# Mutating a minibinder against an insect-lineage gamma-glutamylcyclotransferase family protein

The binder covered a surface of helices and loops, where hydrophobic side chains lay among charged ones, on a gamma-glutamylcyclotransferase family protein from Hexapoda.

Target sequence: MYVFVYGTLKRGCPNHYVIENKDNGAAEYVSDGKTKDLFPLIVTTKYEVPFLLDKRGHGKNVSGEIYKIDDKMLQFLDKFEHNPDVYIREEAEIEIIPPTNGHPKTVTAWIFVFHSFRDDLLDEEYFENYICNNYDVLRSISGKVSPEERKQLLDTLRKEIGS

Starting minibinder, 83 residues: GPPSRRERLERDRREFRRQAEALRRARDEERRAAAALGDEEAAERHLRAARRRLSSQVVDLILELFAKGLQSEFSEEIERALQ

All structures were modelled, so every effect on binding is a prediction rather than a measurement. Each round mutated the working design, the best so far, and was judged against it. Mutated positions belong to the binder and lie in its second helix unless noted.

## Round 1: I to M at position 62, Q to N at position 71

I62 only grazed target T156, while Q71, in the third helix, hydrogen-bonded to target E149 and the K144 backbone. The pair was predicted to be helpful and was kept. M62 lay against target Q152, L153 and T156, and N71 retained the E149 bond. Methionine's longer reach may explain the gain, although neither mutation was tested alone.

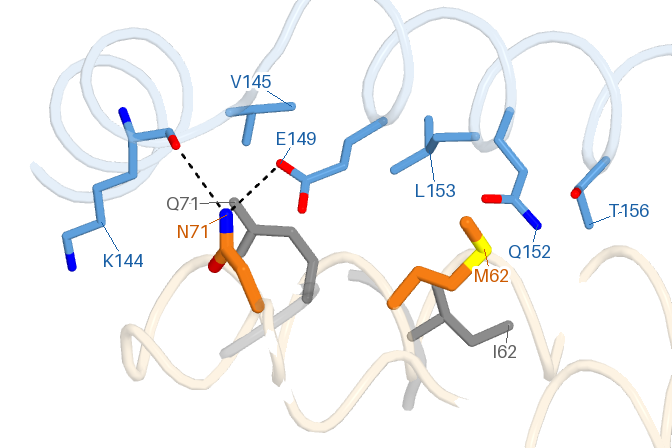
I to M at position 62 and Q to N at position 71 (old side chains gray, new orange), near target E149, Q152, L153 and T156 (blue). Here and below, any dashes link polar atoms that lie close in one sampled model; the description keeps to bonds found in a majority of the models.

## Round 2: S to Q at position 55, F to M at position 66, A to Y at position 67

S55 hydrogen-bonded to the target backbone at K159 and I161. F66 contacted target I141, V145, E149 and L153, and A67 met target I141 and K144. Predicted to be helpful, all three mutations entered the working design. Q55 reached target R118 and bonded to the T156 and K159 backbone, M66 kept phenylalanine's partners, and Y67 added target V137 and S140. The larger residues at 55 and 67 plausibly covered more surface.

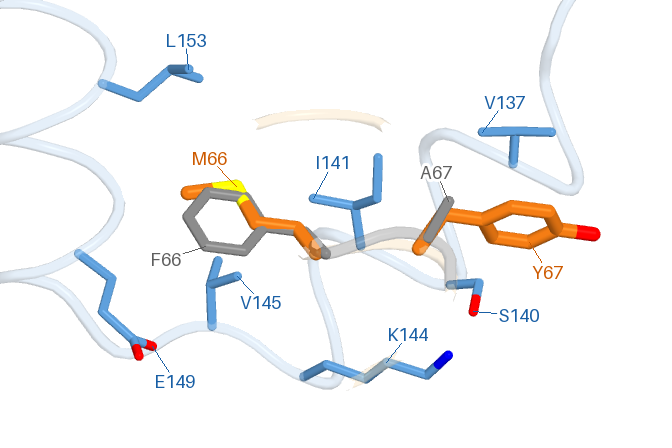
F to M at position 66 and A to Y at position 67, beside target V137, S140, I141 and L153.

## Round 3: R to E at position 52, Q to S at position 55, Y to A at position 67

R52 formed salt bridges with target D119, D120 and E160, while Q55 and Y67 held their newly gained contacts. The combination was predicted to be very harmful. No reliable binding mode emerged, perhaps because glutamate faced an acidic patch while the reversions gave up packing.

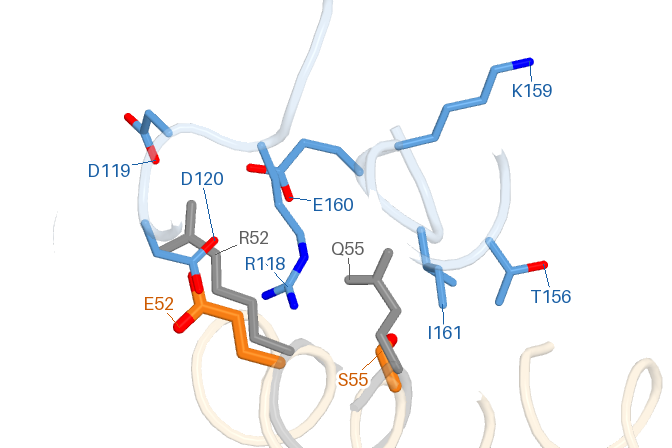
R to E at position 52 and Q to S at position 55, overlaid on the earlier pose near target D119, D120 and E160.

## Round 4: D to R at position 60, L to M at position 63, E to Y at position 64

D60 bonded to the backbone of target K46, E64 paired with its charge, and L63 nestled against target T45, Y47, I141 and L153. These mutations were predicted to be strongly harmful. The binder could not be placed with confidence, possibly because both acids beside the lysine were gone.

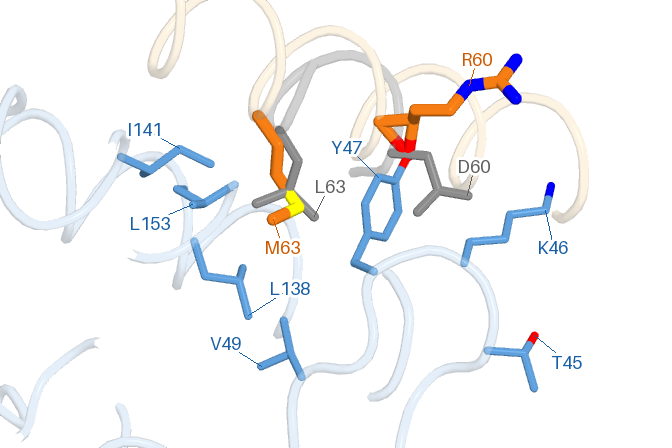
D to R at position 60 and L to M at position 63, with target T45, K46, Y47 and L153.

## Round 5: S to W at position 56, E to Y at position 64

S56 hydrogen-bonded to target R118, and E64 bridged to target K46. Replacing both was predicted to be very harmful and left the complex uncertain. Tryptophan may have been too bulky, though losing the salt bridge might have sufficed.

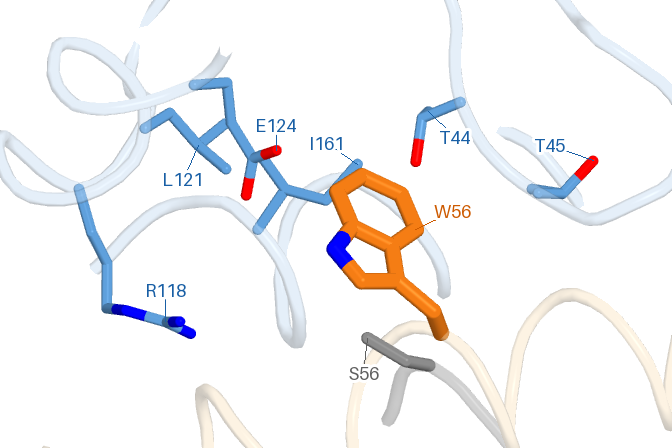
S to W at position 56, near target T45, R118 and E124.

## Round 6: Q to E at position 55, M to F at position 62

Q55 bonded to the target backbone, and M62 rested on target Q152, L153 and T156. The result was predicted to be severely harmful, with no dependable arrangement to inspect. Glutamate cannot donate hydrogen bonds as glutamine does, and a rigid ring may have fitted poorly at 62.

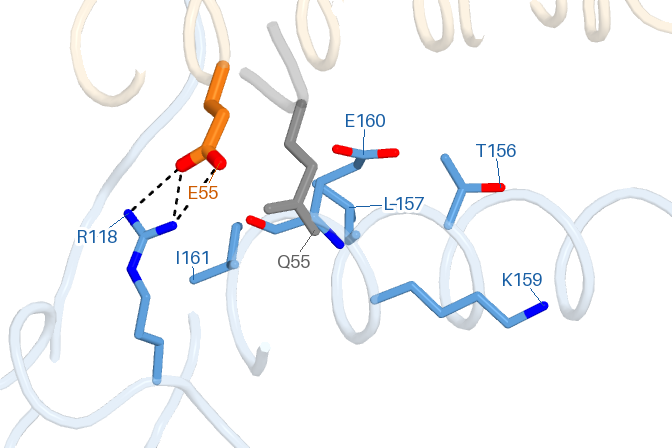
Q to E at position 55, among target T156, K159 and E160.

## Round 7: R to E at position 52, V to K at position 59

R52 faced the target's acidic patch, and V59 sat against target T156 and L157. This pair was predicted to be highly harmful. The binder's placement was unresolved, but acid facing acid and a lysine in a hydrophobic site were both plausible costs.

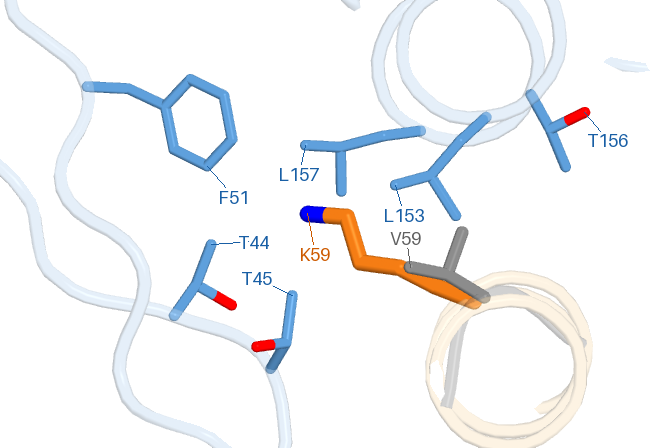
V to K at position 59, superimposed on the earlier pose beside target L153, T156 and L157.

## Round 8: M to T at position 62, Y to K at position 67, N to R at position 71

M62 and Y67 covered the target's helical surface around L153 and I141, while third-helix N71 bonded to target E149. Together the mutations were predicted to be very harmful. Modelling gave no trustworthy complex, so lost hydrophobic packing was only a possible cause.

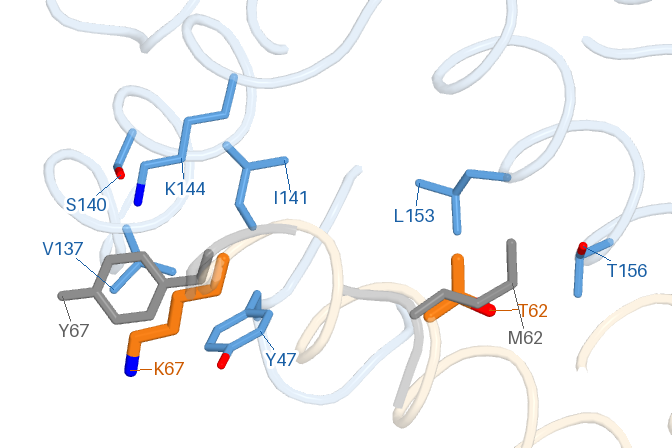
M to T at position 62 and Y to K at position 67, with target I141, K144 and L153.

## Round 9: E to I at position 64

E64 lay along target K46 and formed a salt bridge with it. Isoleucine alone was predicted to be strongly harmful, yielding no convincing complex. The charge pair therefore seemed important, consistent with rounds 4 and 5, where tyrosine also removed it.

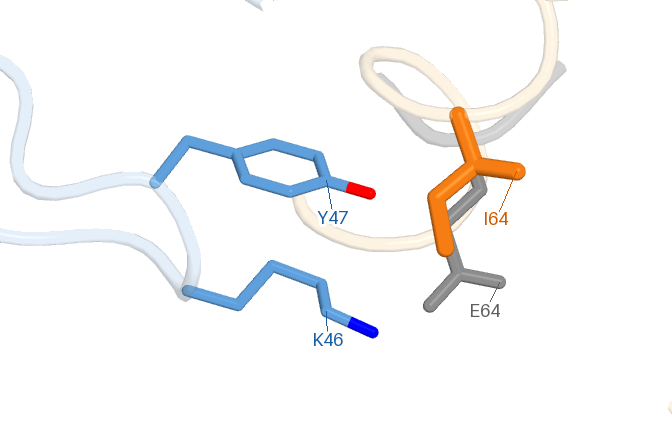
E to I at position 64, laid onto the earlier pose by target K46 and Y47.

## Round 10: Q to D at position 55, V to A at position 59, D to E at position 60

Q55 and D60 both bonded to the target backbone, and V59 touched target T156 and L157. The set was predicted to be markedly harmful, and its binding geometry remained unclear. Altered side-chain lengths may have broken those bonds and left a gap at 59.

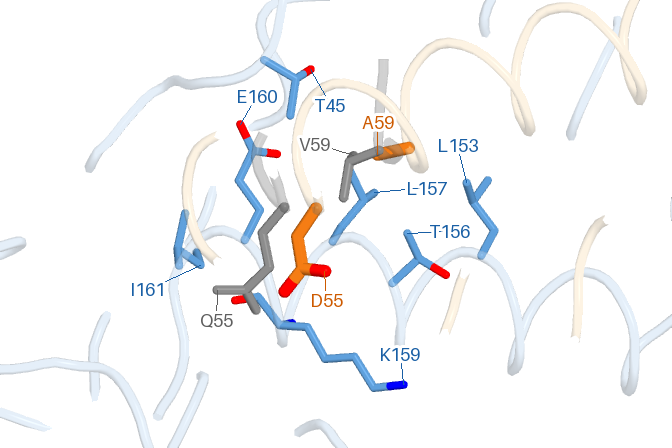
Q to D at position 55 and V to A at position 59, near target T156, L157 and K159.

## Round 11: R to F at position 52

R52 bridged to target D119, D120 and E160 but also lay near the positive target R118. The mutation was predicted to be helpful and joined the working design. F52 pressed against target R118, D120 and E160, and its backbone bonded to R118. Binder R48 took over the bridges to target D119 and E160. The ring probably relieved repulsion while adding packing, whereas the glutamate tried earlier would have faced like charges of its own.

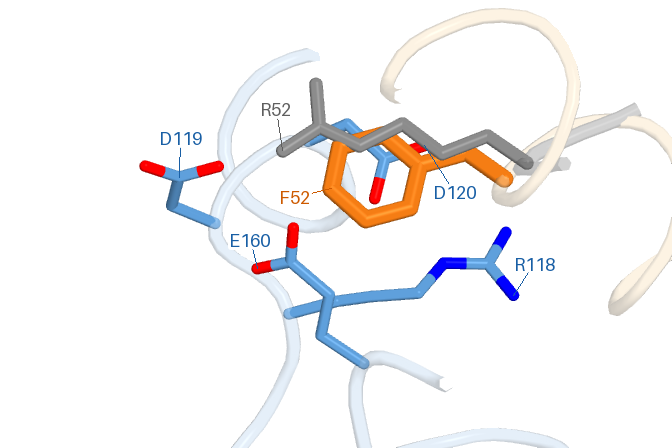
R to F at position 52, with target R118, D119, D120 and E160.

## Round 12: Q to E at position 55, V to T at position 58, D to Q at position 60

Q55 and D60 made their bonds to the target backbone, while V58 merely brushed target T156. Changing all three was predicted to be very harmful. No settled binding mode appeared, perhaps because an acid arrived near target E160 as another vanished beside target K46.

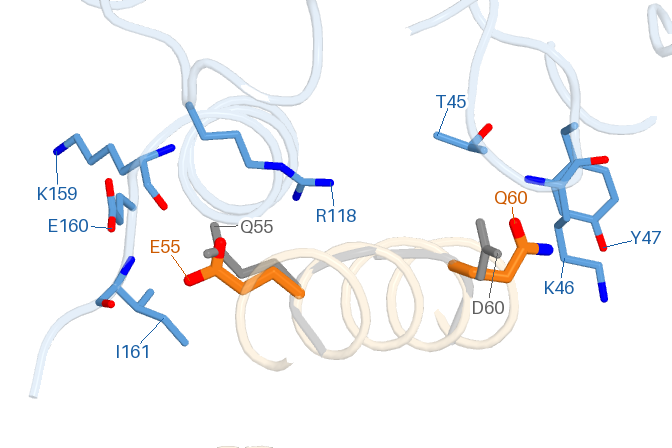
Q to E at position 55 and D to Q at position 60, overlaid on the earlier pose near target K46, K159 and E160.

## Round 13: L to A at position 63

L63 contacted target T45, Y47 and L153. Shortening it was predicted to be severely harmful. A63 reached only target Y47, and binder E64 lost its packing against target K46. Leucine's bulk apparently filled the space between the target's loop and helix.

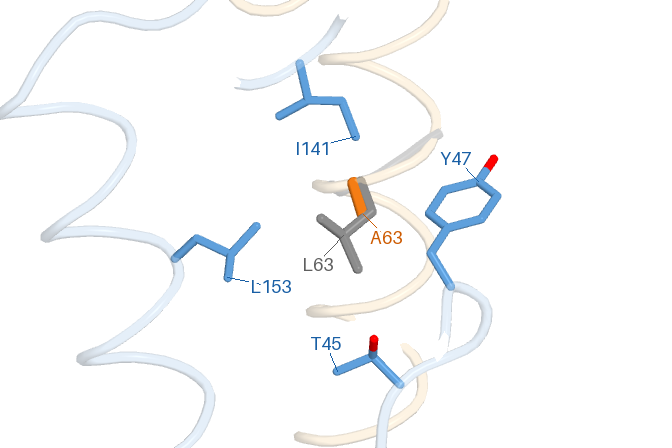
L to A at position 63, among target T45, Y47, I141 and L153.

## Round 14: S to E at position 56, Y to V at position 67, K to Y at position 68

S56 bonded to target R118, Y67 covered target V137, S140 and I141, and K68 skimmed target K144. The trio was predicted to be highly harmful. The binder shifted: E56 lay near target E124, V67 met target Y47 and I141, and Y68 found no lasting partner. Repulsion between the acids and lost contacts with target R118 may have contributed.

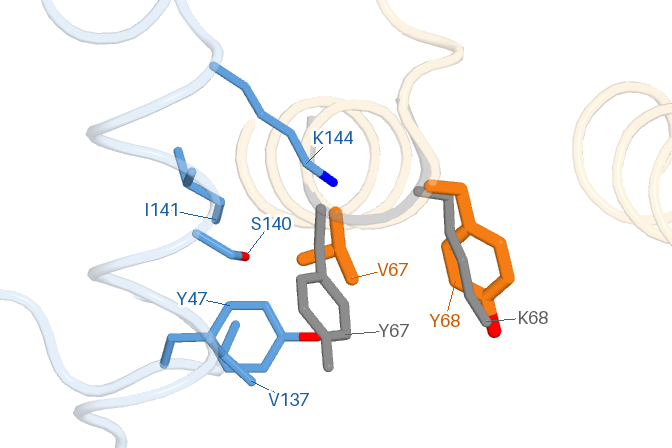
Y to V at position 67 and K to Y at position 68, beside target Y47, I141 and K144.

## Round 15: L to W at position 54, K to R at position 68

L54 had no consistent target contact, and K68 lightly touched target K144. These mutations were predicted to be strongly harmful. W54 and R68 only grazed target I161 and K144, respectively, while binder E64 and L82 lost some packing. Such small contact changes did not explain so large an effect.

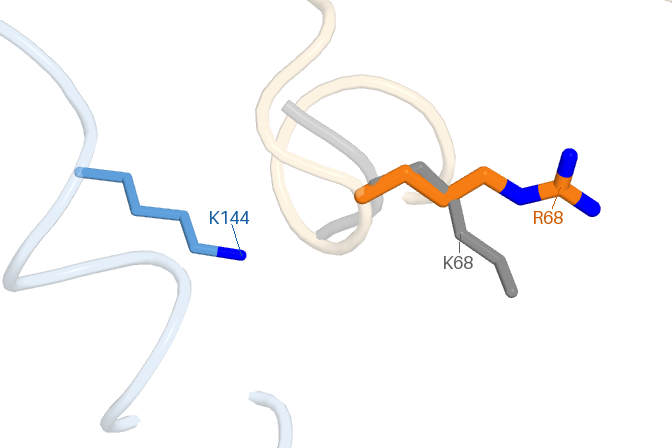
K to R at position 68, next to target K144.

## The final design

The best design carried the mutations of rounds 1, 2 and 11 and was predicted to be far better than the start, with a confidently modelled interface.

Final sequence: GPPSRRERLERDRREFRRQAEALRRARDEERRAAAALGDEEAAERHLRAARFRLQSQVVDLMLELMYKGLNSEFSEEIERALQ

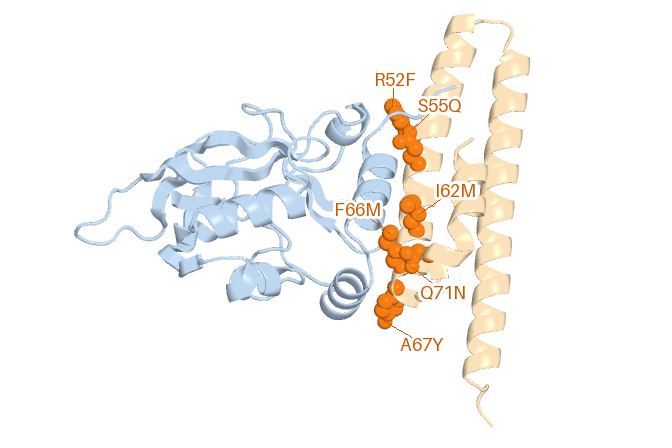
The whole final complex, with the target pale blue, the binder pale orange and side chains differing from the start as orange spheres.

## What this target wants from a binder

The predictions favored a hydrophobic stripe along the binder's second helix, with V59, M62, L63, M66 and Y67 covering the region around target I141, L153 and L157. Single mutations gave the clearest evidence, supporting leucine's bulk at 63, an acid at 64 facing target K46, and an aromatic ring at 52, with binder R48 serving the nearby acids.

Support for the rest came from combined mutations. These favored glutamine at 55 and aspartate at 60 for bonding to the target backbone, a small polar residue at 56, and asparagine at 71 facing target E149. The predictions argued most directly against shrinking 63 or removing the acid at 64, and more tentatively against acids at 52, 55 or 56, lysine or alanine at 59, and replacing the tyrosine at 67.